# Substitutions in a nanobody directed at TonB

The surface this nanobody covers consists of a β-strand near the target's C-terminus, a proline-rich loop near its N-terminus and a small part of a helix. The target is the energy transducer TonB from Cytophagales, possibly a single domain of it.

Target sequence: MHKRMVSSGDFPPPDTDPSFAGGWEAYEAYIKKNIKYPEVARRNGTQGEVQIAFVVRKTGEITDVKVEKSVSAEIDAEATRLISEMPNWIPATVGAKPVSIRLLIPMKFSLP

Starting nanobody: EVQLVESGGGLVQAGGSLRLSCVASGITLKNSPLAWYRQPPGNERDWVATIKIGFTMYADSVKGRFTVSRDNAKNTLYLQMNSLEPEDTATYYCWDADRKIWGQGTLVTVSS

A model of the two together, with the target as the first chain:
Amino acid sequence: MHKRMVSSGDFPPPDTDPSFAGGWEAYEAYIKKNIKYPEVARRNGTQGEVQIAFVVRKTGEITDVKVEKSVSAEIDAEATRLISEMPNWIPATVGAKPVSIRLLIPMKFSLP
Amino acid sequence: EVQLVESGGGLVQAGGSLRLSCVASGITLKNSPLAWYRQPPGNERDWVATIKIGFTMYADSVKGRFTVSRDNAKNTLYLQMNSLEPEDTATYYCWDADRKIWGQGTLVTVSS
């Protein structure tokens, strides 16, 4: 059986990825500027990498924020706040039309 | 010889879970954009999810029920499928976007 190339079926992949305006560098700058390391976490030395999901809607609006891999209650809450308070993203597209896409990204919390 | 081999498919009751694996040989999967696609009986192949460096994207149709992960030490891509529905019945394929190669597929049948 020969392999098939991806078809333009009912559910094509996006032509463009959803993105923070200015790219990943701008996203990282947003996180660095806005992160408020929870005092309980700092005091306890709590560090880790939260896996956090959200939907970039076809409007660019961020919705459906969910922690998929927890670190601690206070770290999870701060990660959720940072994602929820982002400016609108540039949505993904299919055939130049914006589409809603769920993303899962890591967010690292480290102490010096 | 370069190959992608899917496994883990089978018959499962609605509401159940399966984990699919895609093992690569002859190539290293590290840092490659990798994807899962599925082909329902009698239909075209549809995009399910893509994992890239730094994030994962999911099609709207599988929102919240499927998780992609990668184990670089085992050169393996995974698809964890939860809360399966009969509409998830399909042959599932992994795809290496850089090398443009498909696996042979693994059949998942979800019974009501």

Residues are numbered sequentially along each chain, not by an antibody scheme. Every structure and every effect on binding described here comes from computation, not experiment.

At the outset, the binder's CDR2 lies along the target strand, with backbone hydrogen bonds from binder Thr56 and Tyr58 to target Leu104 and Arg102. Binder Lys52, Phe55 and Met57 gather around target Asp17, while framework residues Asp46 and Trp47 meet the loop at target Phe11. Each step modifies the best design so far, called the incumbent, and is compared with it.

Step 1. The Phe55→Asn variant, altered in CDR2, is predicted to engage the target far less strongly than the incumbent. The phenylalanine ring rests against target Asp17, Trp24 and Leu103, whereas the asparagine variant has no reliable modelled position on the target. A small polar amide probably cannot cover this largely nonpolar patch.

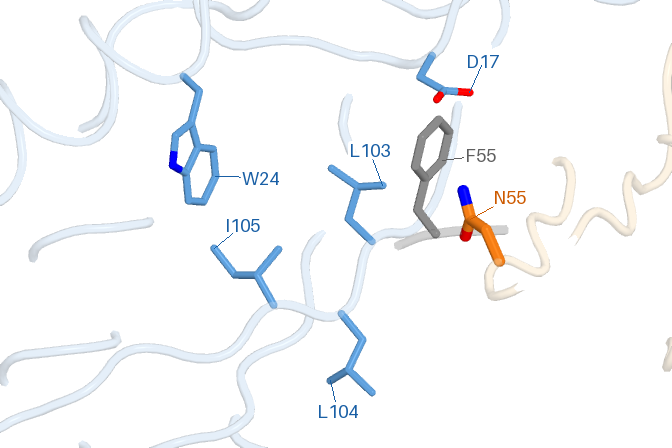
Phe55→Asn beside target Asp17, Trp24 and Leu103, with the old side chain gray, the new one orange and target residues blue. Only one of the repeated predictions is pictured each time, with dashes for its possible hydrogen bonds; a bond that most other predictions lack is treated as absent in the text.

Step 2. With Ile101→Phe in the binder's CDR3, predicted binding appears greatly diminished. The isoleucine makes no consistent contact with the target, yet the variant cannot be placed with confidence. The contacts do not explain this loss.

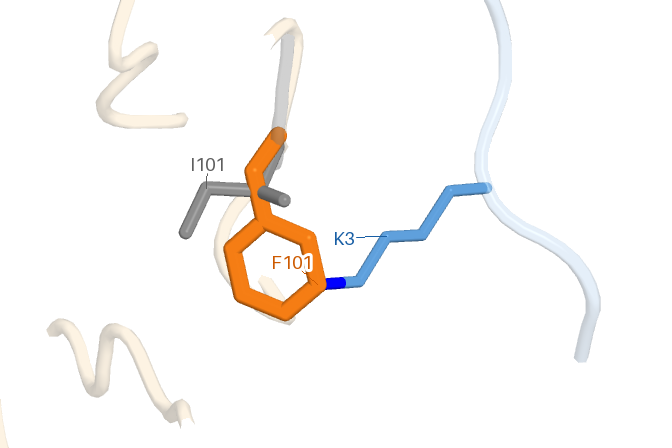
Binder Ile101→Phe, overlaid on the earlier design's pose, with target Lys3.

Step 3. Computed binding strength for Phe55→Thr seems far lower than for the incumbent. Again no dependable complex emerges. Threonine offers a methyl group but presumably lacks the reach and broad face that let the ring span target Asp17, Trp24 and Leu103.

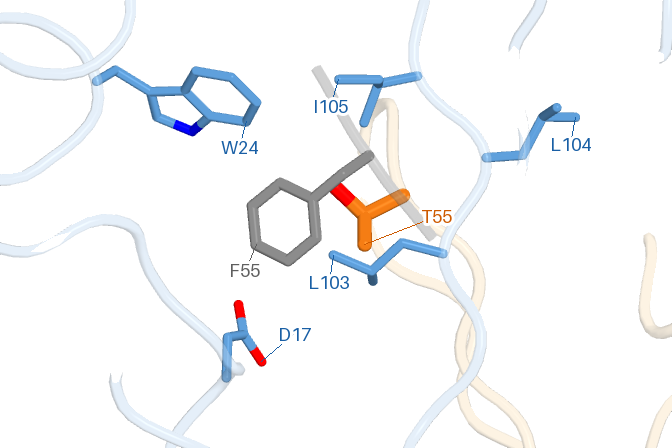
Phe55→Thr with target Asp17, Trp24, Leu103 and Ile105.

Step 4. The Gly54→Arg variant is predicted to engage the target more strongly than the incumbent. This CDR2 glycine only grazes target Ile105 and Pro106, while arginine reaches target Trp24 and lies against it. Its long chain and flat, charged tip both suit an aromatic ring, which may account for the gain. Arg54 is carried forward.

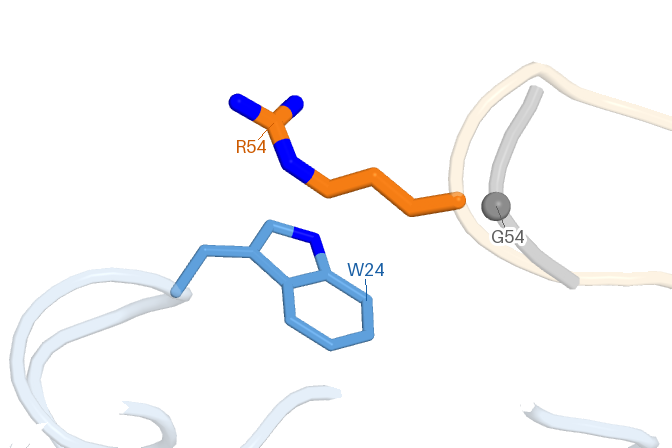
Gly54→Arg with target Trp24.

Step 5. In the presence of Met57→Arg, modelled binding appears sharply diminished. This CDR2 methionine nestles among target Pro14, Asp17, Pro18, Ile101 and Leu103, bridging loop and strand. The arginine variant finds no convincing pose. Even with Asp17 nearby, a charge is probably costly in so nonpolar a pocket.

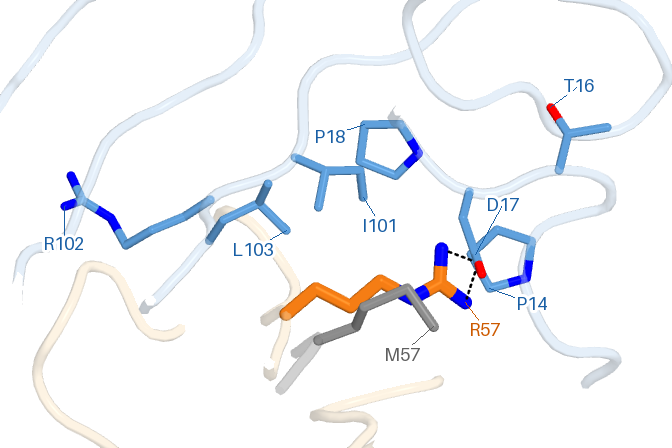
Met57→Arg among target Pro14, Asp17, Pro18, Ile101 and Leu103.

Step 6. Predicted binding strength for Lys52→His, also in CDR2, seems far below the incumbent's. Lysine forms a salt bridge with target Asp17, which the shorter, mostly uncharged histidine hardly reaches. The binder shifts, and its Trp47, Met57 and Ser61 lose contact with target Pro12, Leu103 and Phe11, respectively. The salt bridge may therefore help hold the wider interface in place.

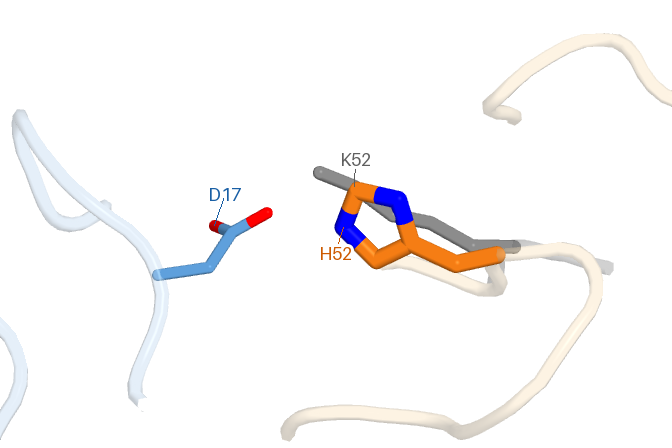
Lys52→His with target Asp17.

Step 7. The Met57→Tyr variant is expected to engage the target much less strongly than the incumbent. Its placement on the target is uncertain. A wide, rigid ring may not fit the space between the target's prolines, Ile101 and Leu103, where methionine can bend to conform.

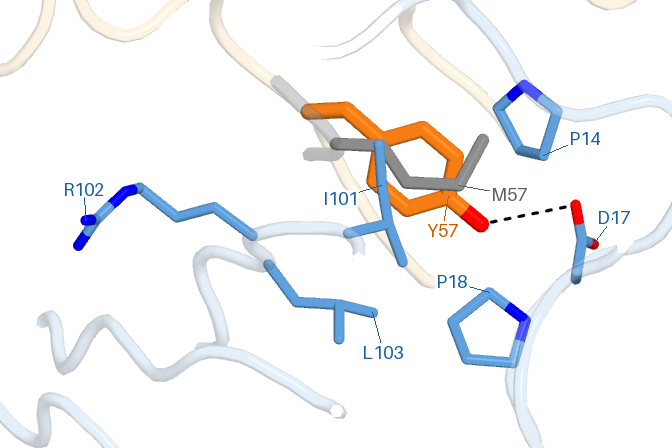
Met57→Tyr among target Pro14, Pro18, Ile101 and Leu103.

Step 8. With Met57→Gly, computed binding appears severely diminished. This variant also lacks a trustworthy pose. Removing the side chain would leave the pocket empty and loosen the backbone. Together, the three replacements suggest that the site needs filling by something nonpolar and pliable.

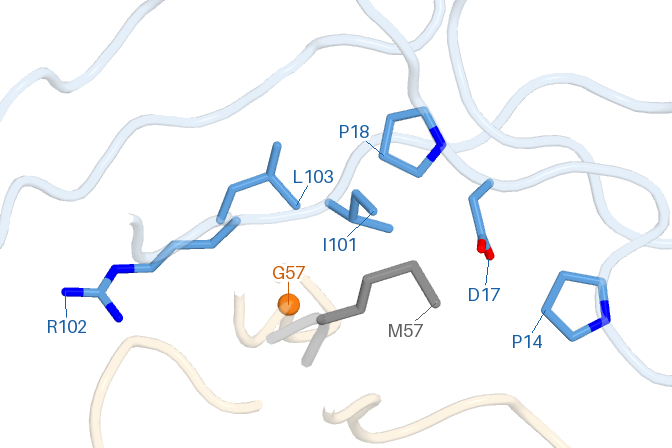
Met57→Gly among target Pro14, Pro18, Ile101 and Leu103.

Step 9. Modelled binding strength for Lys52→Arg seems lower than for the incumbent. Arginine keeps the salt bridge to target Asp17, and the loss is smaller than with histidine. Positive charge thus appears useful but insufficient. The contacts do not show why lysine does better, though its more compact tip may fit more easily.

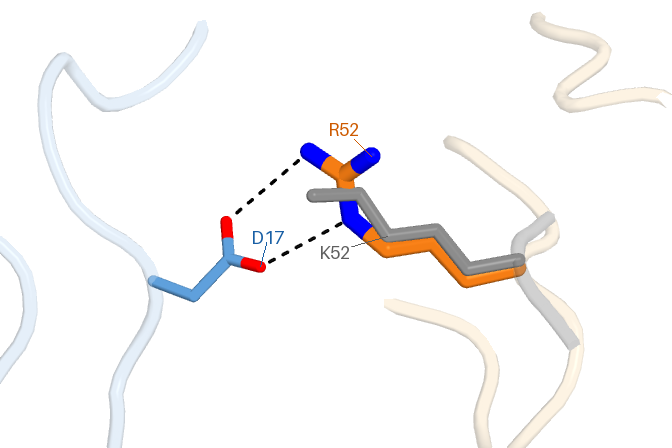
Lys52→Arg with target Asp17.

Step 10. The Tyr58→Arg variant, changed in CDR2, is predicted to engage the target far less strongly than the incumbent. Tyrosine lies against target Arg102 and shares a backbone hydrogen bond with it. Arginine gives up both for a salt bridge with target Glu68. The pose moves, bringing binder Lys63 near the like charge of Arg102 and parting binder Met57 and Ser61 from target Asp17 and Phe11. The new ion pair apparently cannot repay these disruptions.

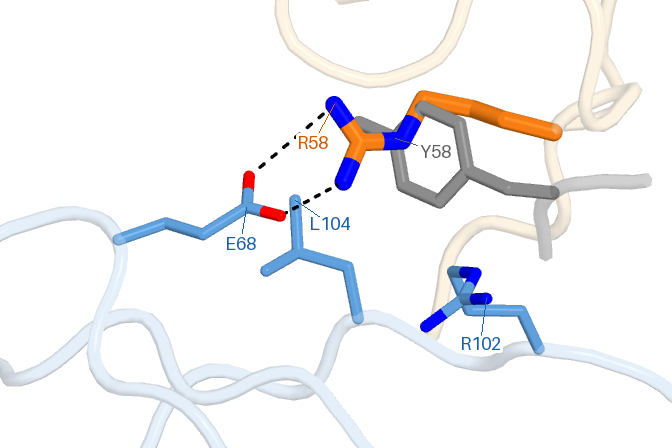
Tyr58→Arg with target Glu68, Arg102 and Leu104.

Step 11. In the presence of Tyr58→Ile, predicted binding appears greatly diminished. Isoleucine only brushes target Arg102, and the backbone hydrogen bond disappears. In the shifted pose, binder Lys52 and Asp60 gain packing against target Asp17 and Phe11, but binder Trp47, Met57 and Ser61 lose contacts with the loop. Binder Lys63 again approaches Arg102. Branching close to the backbone may hinder the strand pairing at this spot.

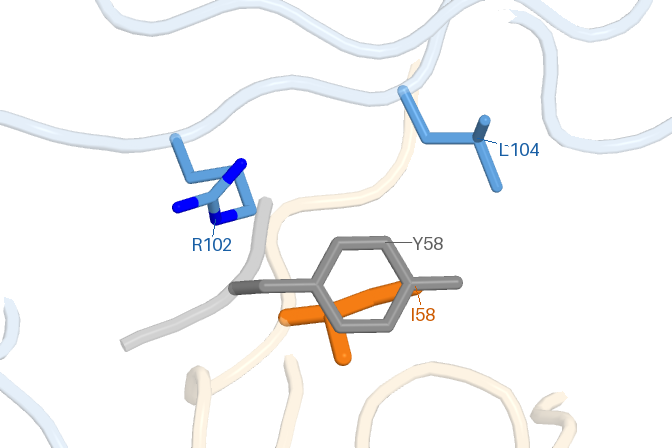
Tyr58→Ile with target Arg102 and Leu104.

Step 12. Expected binding strength for Tyr58→Gln seems lower than for the incumbent. Glutamine retains both the backbone bond and the packing with target Arg102, although the binder moves and its Ser61 leaves target Phe11. The penalty is milder than with arginine or isoleucine, which suggests that preserving the strand pairing limits the damage.

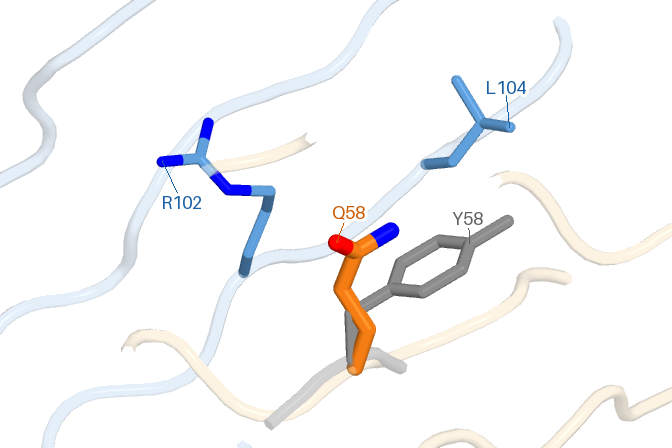
Tyr58→Gln with target Arg102 and Leu104.

Step 13. The Phe55→Tyr variant is predicted to engage the target more strongly than the incumbent. The ring still sits against target Asp17 and Leu103, exchanges its contact with Trp24 for one with Ile105, and now forms a hydrogen bond to Asp17. Unlike asparagine and threonine, tyrosine adds polarity while keeping the aromatic surface, a likely reason for the gain. Tyr55 joins Arg54 in the incumbent.

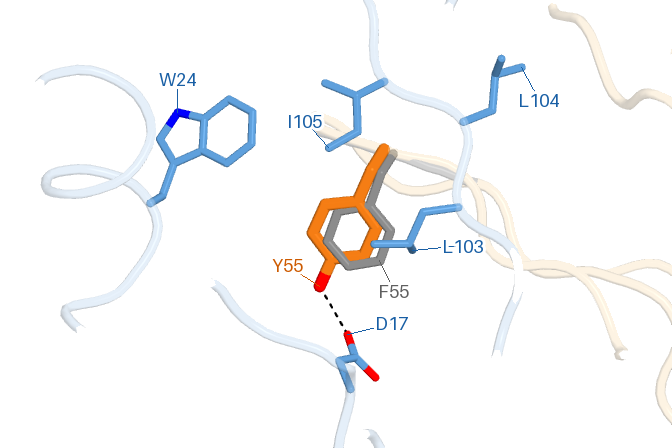
Phe55→Tyr with target Asp17, Trp24, Leu103 and Ile105.

Step 14. With Thr56→Ser and Tyr58→Leu in CDR2 together with Lys100→Gly in CDR3, computed binding appears enhanced. Serine maintains the backbone bond to target Leu104. Leucine, which branches farther out than isoleucine, maintains the one to target Arg102 but gives up tyrosine's packing there. Gly100 lightly touches target Arg4, whereas the lysine had no persistent contact. Elsewhere, binder Tyr55 now meets target Trp24, and binder Thr67 meets target Glu68. No single substitution can be credited, and all three are carried forward.

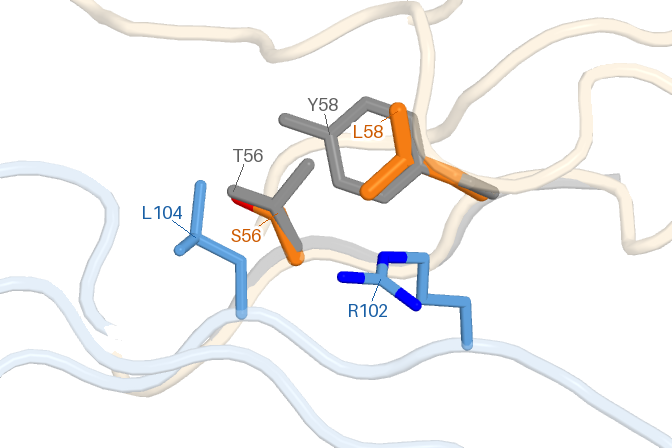
Tyr58→Leu and Thr56→Ser with target Arg102 and Leu104.

Step 15. Predicted binding strength for Ser56→Pro seems far lower than for the incumbent. Serine pairs through its backbone with target Leu104, while the proline variant yields no credible complex. Proline has no amide hydrogen to donate and tends to distort strands, so it probably breaks this pairing.

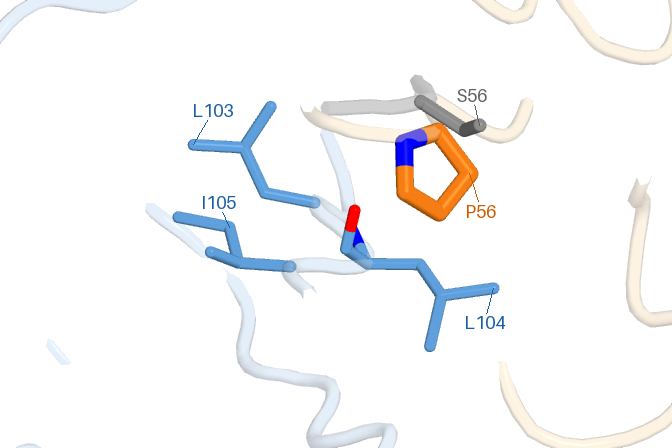
Ser56→Pro, overlaid on the earlier design's pose, with target Leu103, Leu104 and Ile105.

Step 16. The Ser56→Asp variant is expected to engage the target much less strongly than the incumbent. It too cannot be positioned reliably. Aspartate could in principle keep the backbone bond, but it favors strands poorly and would put a charge near target Leu104. Either feature might separate it from serine and threonine.

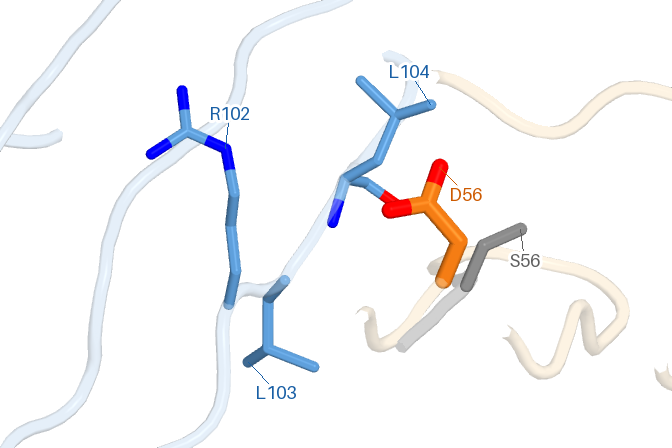
Ser56→Asp, overlaid on the earlier design's pose, with target Arg102, Leu103 and Leu104.

The best design overall comes from step 14 and carries Gly54→Arg, Phe55→Tyr, Thr56→Ser, Tyr58→Leu and Lys100→Gly. Its interface is modelled with confidence, and it is predicted to bind far better than the starting nanobody.

Final nanobody: EVQLVESGGGLVQAGGSLRLSCVASGITLKNSPLAWYRQPPGNERDWVATIKIRYSMLADSVKGRFTVSRDNAKNTLYLQMNSLEPEDTATYYCWDADRGIWGQGTLVTVSS

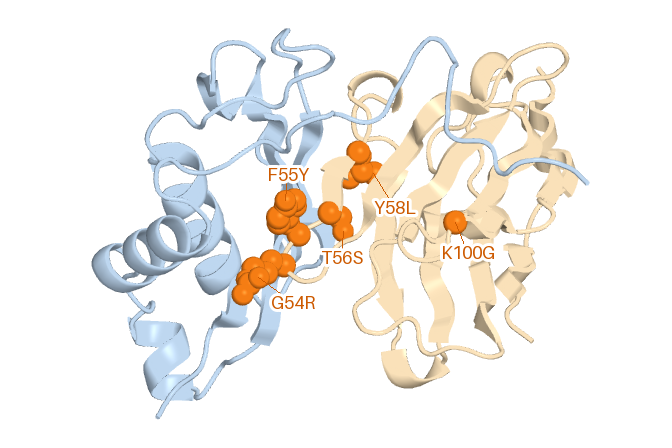
The final complex, with the target pale blue, the binder pale orange and the side chains that differ from the start as orange spheres.

Against this target, the predictions favor a CDR2 that pairs backbone to backbone with target Arg102 and Leu104. Binder position 56 accepts a small, neutral serine or threonine. Position 58 does best with tyrosine or, in the combination tested, leucine. Around this pairing, the favored side chains are lysine at 52 for the salt bridge to target Asp17, arginine at 54 against target Trp24, and flexible methionine at 57 in the nonpolar pocket. Position 55 calls for an aromatic ring, preferably tyrosine, which also hydrogen-bonds to Asp17. Binder framework residues 45 to 47, never varied here, complete the modelled interface along target Gly9 to Pro14.

The predictions disfavor small polar residues at binder position 55, proline or aspartate at 56, and charge, a bulky ring or an empty space at 57. They also count against histidine at 52 and arginine or isoleucine at 58, and less heavily against arginine at 52 and glutamine at 58. Phenylalanine at binder position 101 is disfavored too, even though the isoleucine there makes no lasting contact with the target.